# Designing a minibinder against alpha-ribazole-5'-phosphate phosphatase

The target is alpha-ribazole-5'-phosphate phosphatase from Actinomycetota.

Target sequence: MTEPVRLLLARHGRTEWHRDNRYVSRTDIGIDETGREQAQTLAQRAKEESPSLVLSSPLKRALLTAGPAAEACGLQPETDDRLRELDFGGWEGKTFGEIRAQDPERAERFLHSAEHGFPGGEPLEDGAGRILAVFEDLRRSHAGRTVLVVAHNTLLRLGLCAVLGVPLGEYRRRLPRVVNGAVSEVRFGEGGGALYSLNDPGQAKRTQREGKAQ

Starting binder: MTKLIEKKIIKTKDYTIRIEIFKSEKKTYLEVSISKNGSDASDQRYISIILKDNGEVISISYGFL

Computed backbone of the complex, before any changes:
Amino acid sequence: MTEPVRLLLARHGRTEWHRDNRYVSRTDIGIDETGREQAQTLAQRAKEESPSLVLSSPLKRALLTAGPAAEACGLQPETDDRLRELDFGGWEGKTFGEIRAQDPERAERFLHSAEHGFPGGEPLEDGAGRILAVFEDLRRSHAGRTVLVVAHNTLLRLGLCAVLGVPLGEYRRRLPRVVNGAVSEVRFGEGGGALYSLNDPGQAKRTQREGKAQ
Amino acid sequence: MTKLIEKKIIKTKDYTIRIEIFKSEKKTYLEVSISKNGSDASDQRYISIILKDNGEVISISYGFL
Repeated sequence: MTEPVRLLLARHGRTEWHRDNRYVSRTDIGIDETGREQAQTLAQRAKEESPSLVLSSPLKRALLTAGPAAEACGLQPETDDRLRELDFGGWEGKTFGEIRAQDPERAERFLHSAEHGFPGGEPLEDGAGRILAVFEDLRRSHAGRTVLVVAHNTLLRLGLCAVLGVPLGEYRRRLPRVVNGAVSEVRFGEGGGALYSLNDPGQAKRTQREGKAQ
Repeated sequence: MTKLIEKKIIKTKDYTIRIEIFKSEKKTYLEVSISKNGSDASDQRYISIILKDNGEVISISYGFL
């Protein structure tokens, strides 16, 4: 019987503040000073967990987050294109307010149903499919080992929905966020995956985080 | 056509709250969102209320983007 791979899922650190509330996928922005602090927190967590691999989205914000964690473990980060954020299509770079002003009927439909995805963007099932393929590859190559995976909010939530058998259109309602600086654990084996923890802030941050949960 | 009529932004150390009112020919959209500072739209919590010109509520929606 093959041991499952232990996947530690982390979202990249926070990005530049003037991009607050804009959809960001393909735009290759870095992380801000808070994001660099979050990367250092993740590095401390990675040292505690001793992953045998640090695998990252190739986007700058993810690599800048994964690098310190890999270094803390004596590793180099590896990348996989399948870990990129979901392509948001024509909404790239826009706030929801700007989207509403330009196309209020489409904005309203999106608020009621995630099943239609992002106009001109990547279907939800394609995003879920590519991150599950990464998990399957890791199940085969890293059985019984721990892998830190650094990726993006929407993609990680779709992957978790797929692992748990949650309909992908419900991802916003069922998994409303993946928190920067926190680690979610999935154990992924031949029979599928099991969620062991979601948004675990680690011991040093636990007392502060409960007053800010949202 | 829908136009932004009013926007209020409340910033705290950790969060930004946006209150926006949009108006079209027949509808008013009241949108309230909260996001953690330095996040993108996919982290935003929102409430959207759509009203007729006479103030009647047509719909209320809420969630994450």

Every structure and binding effect here is a computational prediction, with no experimental measurement behind it.

## Round 1

Q: What does Phe22→Val + Ala41→His do to the starting binder, our first parent?

A: The variant is predicted to bind more weakly, so the parent stays. Binder Phe22, in strand 2, rests against the target's helical Gly97, Arg100 and Ala101. Binder Ala41, in a loop, nestles against target Arg22 and Tyr23 and shares a backbone hydrogen bond with Arg22. Valine may cover too little and histidine may crowd the loop, but the variant cannot be placed reliably, and neither change is isolated.

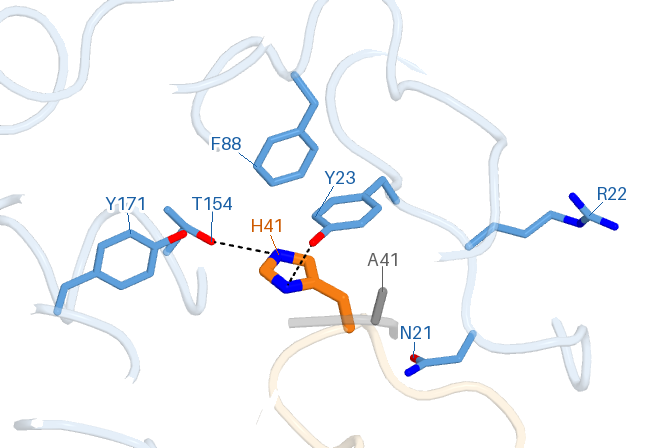
Ala41→His near target Asn21, Arg22 and Tyr23, with the old side chain gray, the new one orange and target residues blue. Dashes in these pictures mark polar contacts in a single prediction; the description keeps to bonds found in a majority of the models.

## Round 2

Q: How does Phe64→Tyr, in the binder's fifth strand, fare?

A: Predicted binding is essentially unchanged, and the parent is retained. Either ring lies against target Pro176 and Arg177, while the backbone hydrogen-bonds to target Arg172. The added hydroxyl finds no evident partner.

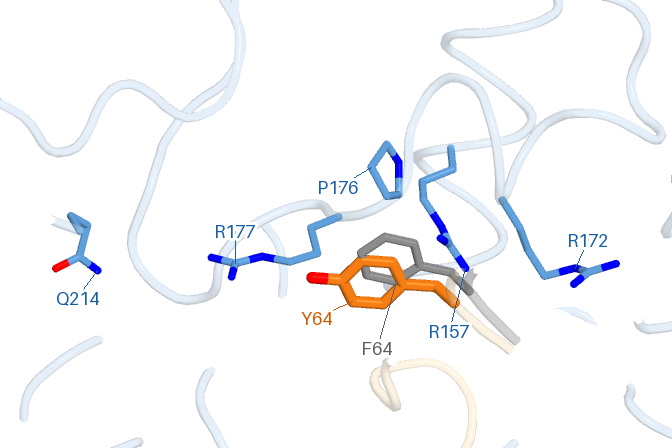
Phe64→Tyr beside target Arg172, Pro176 and Arg177.

## Round 3

Q: What follows from the binder loop change Asp40→Tyr?

A: This design is predicted to bind more weakly and is set aside. Asp40 only grazes target Arg11, Asn21, Arg22 and Val24. Its small size or negative charge may suit this arginine-bearing patch, though the tyrosine variant yields no dependable bound structure to check that against.

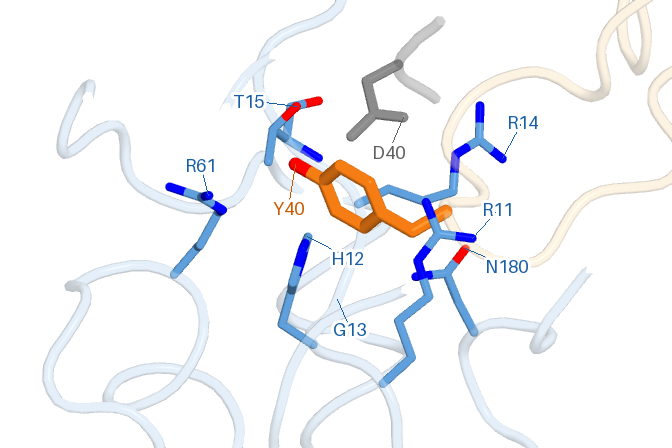
Asp40→Tyr laid onto the parent's pose, near target Arg11, His12, Arg14 and Thr15.

## Round 4

Q: What about Ala41→Tyr + Arg45→Gln, in the binder's loop and fourth strand?

A: The pair is predicted to bind more weakly, and neither change is kept. In the parent, Ala41 fits against target Arg22 and Tyr23, while binder Arg45 sits near the likewise positive target Arg177. Glutamine should ease that repulsion, but tyrosine could be too large for alanine's place. With the variant's placement uncertain, their separate effects remain unknown.

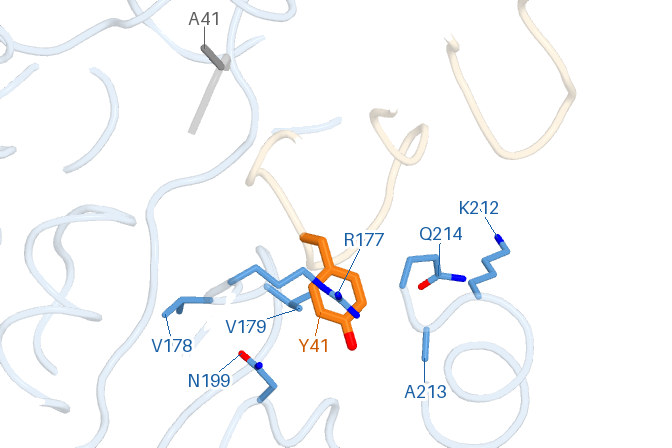
Ala41→Tyr superimposed on the parent's pose, with target Arg177, Val178 and Val179.

## Round 5

Q: Does Glu31→Asp, in the binder's third strand, make a difference?

A: Yes: the design is predicted to bind far more tightly and becomes the parent. Glutamate both leans on target Arg100 and forms a salt bridge with it; aspartate keeps only the bridge. Elsewhere, binder Thr2 now meets target Ala101, binder Tyr29 meets target Pro104, and binder Lys27 pairs with target Glu108. The shorter acid plausibly lets the binder settle closer to this helical surface.

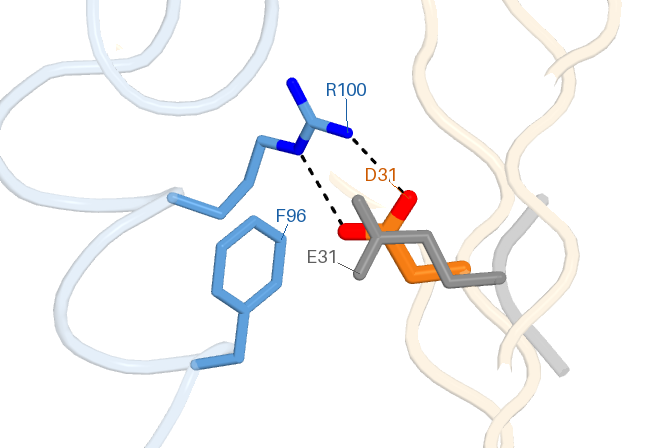
Glu31→Asp with target Phe96 and Arg100.

## Round 6

Q: How does the binder respond to Ser48→Thr in strand 4?

A: It is predicted to bind more weakly, so serine stays. Both residues hydrogen-bond to target Arg100, and threonine also touches target Leu111. Binder Arg18 gains a salt bridge to target Asp20, but binder Tyr29 parts from target Pro104, and binder Phe64 from target Arg177. The extra methyl group may shift the wider fit, costing more than it brings.

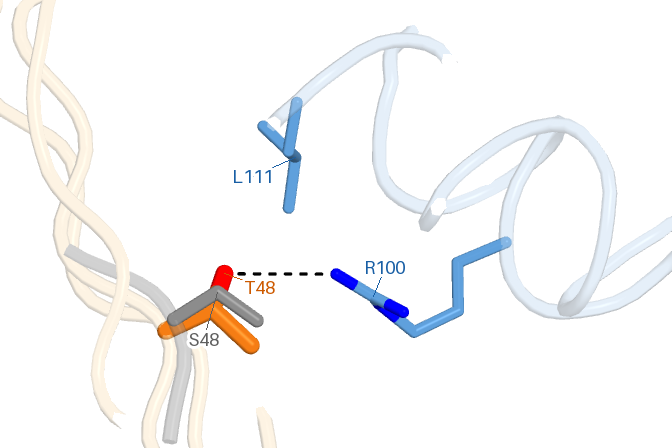
Ser48→Thr with target Arg100 and Leu111.

## Round 7

Q: Where does Ala41→Gln + Ser59→Arg, in the loop and strand 5, leave the binder?

A: It is predicted to bind far more weakly, and both changes are dropped. Arg59 forms a salt bridge with target Glu108, which serine hardly reaches. Gln41, however, holds no lasting contact, giving up alanine's backbone bond to target Arg22 and its fit against Tyr23. Binder Arg18 also loses its hydrogen bond to target Asn21. Every larger residue tried at 41 accompanies a setback, suggesting limited room, although none is tested alone.

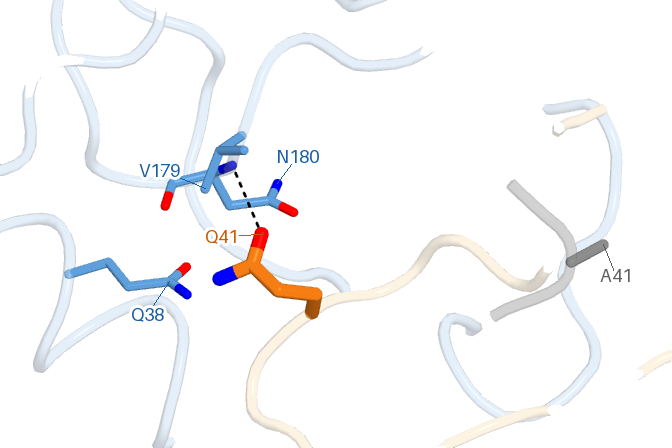
Ala41→Gln with the parent laid onto the variant's pose, near target Gln38, Val179 and Asn180.

## Round 8

Q: What happens with Glu20→Asp in the binder's second strand?

A: With aspartate the binder is predicted to bind more weakly, so glutamate remains. Either acid merely brushes target Gly97, and the local contacts do not explain the result. The salt bridge from binder Lys27 to target Glu108 disappears, possibly reflecting an indirect effect.

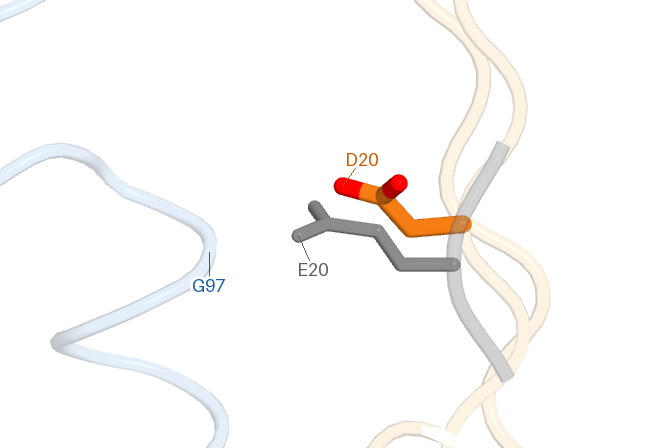
Glu20→Asp near target Gly97.

## Round 9

Q: What do you expect from Lys36→Glu + Phe64→Tyr, in binder strands 3 and 5?

A: The combination is predicted to bind more tightly, and both changes enter the parent. Lys36 has no stable target partner, whereas Glu36 forms a salt bridge with target Arg177, as binder Asp43 now does too. Tyr64 preserves phenylalanine's contacts with target Arg172, Pro176 and Arg177. Since Phe64→Tyr alone is neutral in round 2, the charge reversal is the likelier cause, placing an acid beside a positive target group.

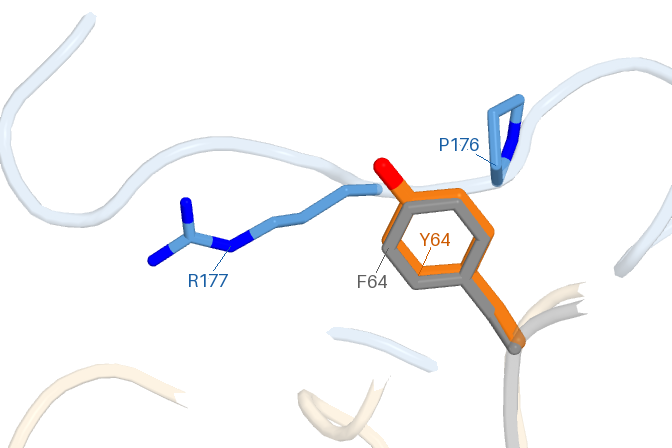
Phe64→Tyr with target Pro176 and Arg177.

## Round 10

Q: What comes of Ser33→Leu in the binder's third strand?

A: The leucine design is predicted to bind more tightly and takes over as parent. Serine makes no consistent contact, but leucine reaches the ring of target Phe96. Covering that nonpolar surface apparently outweighs losing binder Asp43's bridge to target Arg177 and the hydrogen bond from binder Leu65's backbone to target Tyr23.

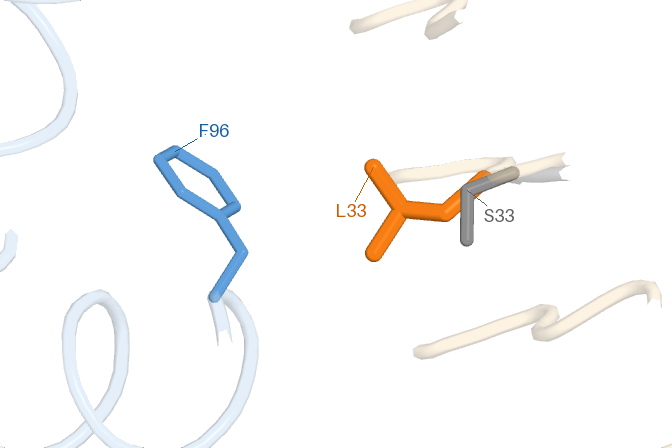
Ser33→Leu beside target Phe96.

## Round 11

Q: And Tyr46→Leu, in the binder's fourth strand?

A: This variant is predicted to bind more weakly, so tyrosine is kept. Tyr46 lies against target Leu111 and hydrogen-bonds to its backbone. Leucine touches both Leu111 and target Phe96, but its side chain cannot make that bond. The polar contacts lost in round 10 return without rescuing the design, which suggests that tyrosine's hydrogen bond is worth more than added nonpolar contact here.

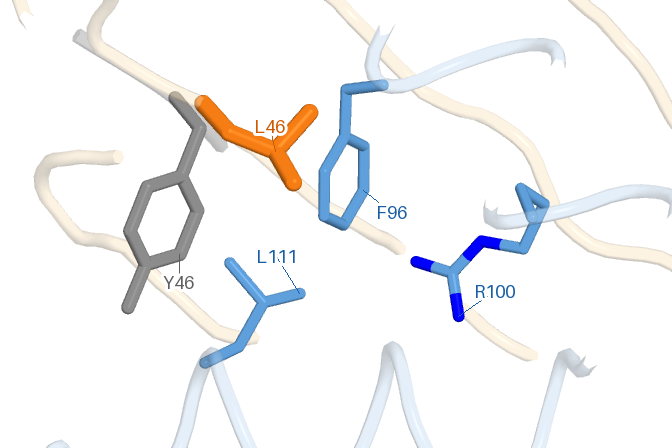
Tyr46→Leu among target Phe96, Arg100 and Leu111.

## Round 12

Q: How does Thr2→Ala + Ile50→Val, near the binder's N-terminus and in strand 4, turn out?

A: Together they give a new parent, predicted to bind more tightly. Thr2 rests against target Ala101 and Pro104; Ala2 keeps the Pro104 contact and forms a backbone-to-backbone hydrogen bond with Ala101. Val50 largely withdraws from target Glu108, which isoleucine touches. Binder Tyr29 gains a hydrogen bond to target Glu105 and binder Asp43 regains target Arg177, while binder Lys27 releases Glu108. Smaller side chains may permit a closer fit, but neither change can be credited alone.

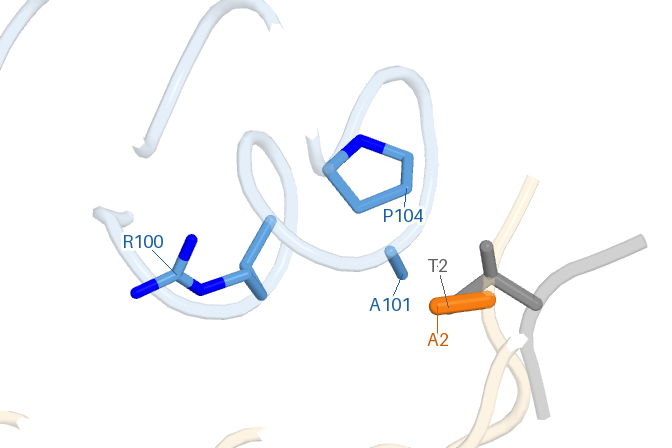
Thr2→Ala with target Arg100, Ala101 and Pro104.

## Round 13

Q: What is the effect of Ala2→Leu + Phe22→Trp, in the binder's N-terminal loop and strand 2?

A: The result is predicted to bind more weakly, and the parent stands. Leu2 touches target Arg100 and Pro104 but lacks alanine's backbone bond to target Ala101. Trp22 covers the same target residues as phenylalanine: Gly97, Arg100 and Ala101. Binder Tyr29 loses its bond to target Glu105. Bulk at either position might be pushing the surfaces apart.

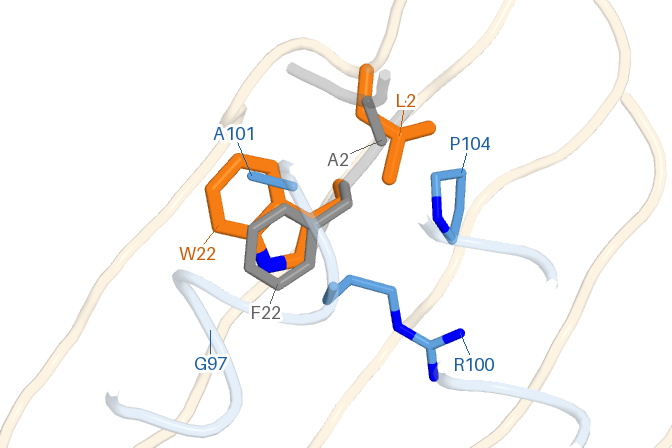
Ala2→Leu + Phe22→Trp with target Gly97, Arg100, Ala101 and Pro104.

## Round 14

Q: How does Ser48→Trp, in binder strand 4, compare with the parent?

A: It is predicted to bind far more weakly and is discarded. Tryptophan trades serine's hydrogen bond to target Arg100 for contact with target Leu111. Binder Lys27 switches from target Glu105 to Glu108, binder Tyr29 loses its bond to Glu105, and binder Leu33 leaves target Phe96. Since threonine keeps the Arg100 bond and still falls behind in round 6, size seems the shared problem.

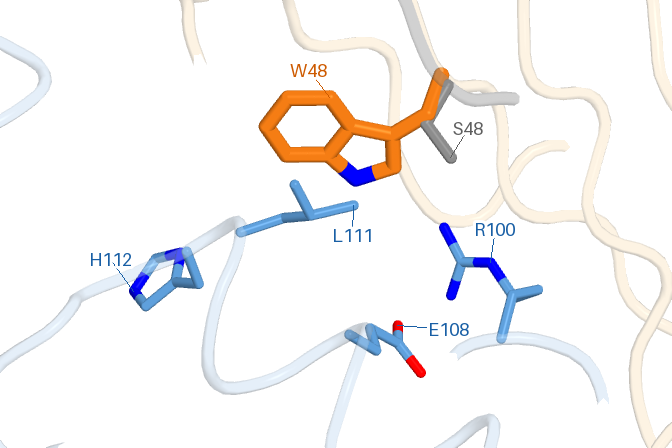
Ser48→Trp amid target Arg100, Glu108, Leu111 and His112.

## Round 15

Q: What does Ala2→Leu + Tyr46→Leu do to the binder?

A: With both leucines it is predicted to bind far more weakly, leaving the parent in place. Leu2 touches target Arg100, Ala101 and Pro104, and Leu46 touches target Phe96 and Leu111, but the hydrogen bonds to the Ala101 and Leu111 backbones vanish. Binder Lys27 and Tyr29 lose their polar links to target Glu105, although binder Leu65 recovers its bond to target Tyr23. The losses echo rounds 11 and 13 and may compound each other.

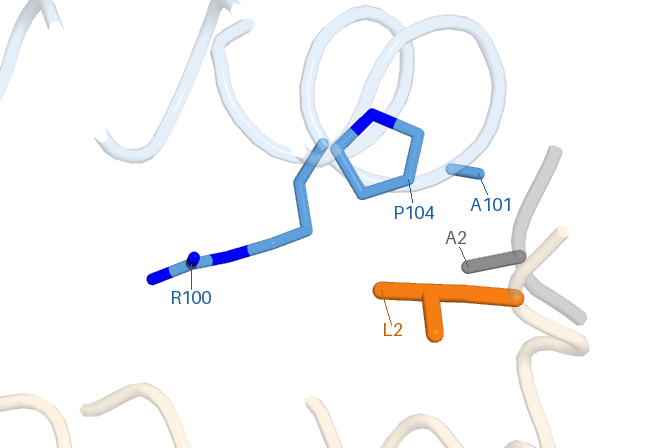
Ala2→Leu with target Arg100, Ala101 and Pro104.

## What this target wants

The best design is the parent from round 12, predicted to bind far more tightly than the starting binder. It carries Thr2→Ala + Glu31→Asp + Ser33→Leu + Lys36→Glu + Ile50→Val + Phe64→Tyr, and its interface is modelled with confidence.

Final binder: MAKLIEKKIIKTKDYTIRIEIFKSEKKTYLDVLISENGSDASDQRYISIVLKDNGEVISISYGYL

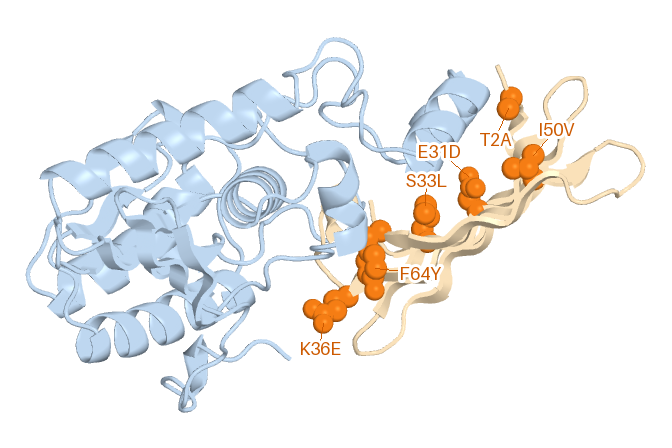
The whole final complex, with the target pale blue, the binder pale orange and side chains that differ from the start as orange spheres.

Along the target's helical surface from Phe96 to Leu111, the predictions favor a short acid at binder position 31 for target Arg100, leucine at 33 for target Phe96, and tyrosine at 46 for the target's Leu111 backbone. They prefer serine at 48 and, as a pair, alanine at 2 with valine at 50. Binder Phe22 and Leu65 supply nonpolar cover, while binder Lys27 and Tyr29 engage target Glu105.

Elsewhere, the favored design meets arginines with acids: binder Glu36 and Asp43 face target Arg177, and binder Asp40 and Asp43 face target Arg11. Binder Ala41 bonds backbone to backbone with target Arg22, binder Arg18 and Ser35 hydrogen-bond to target Asn21, and either phenylalanine or tyrosine at 64 suits target Pro176.

The predictions argue against tyrosine at binder position 40, a shorter acid at 20, leucine at 46 and extra bulk at 48. Larger residues at 2 and 41 also look unfavorable, though that evidence comes only from paired changes. Added hydrophobic bulk is favored where it reaches target Phe96 from position 33, and disfavored where the replaced residue already hydrogen-bonds to the target.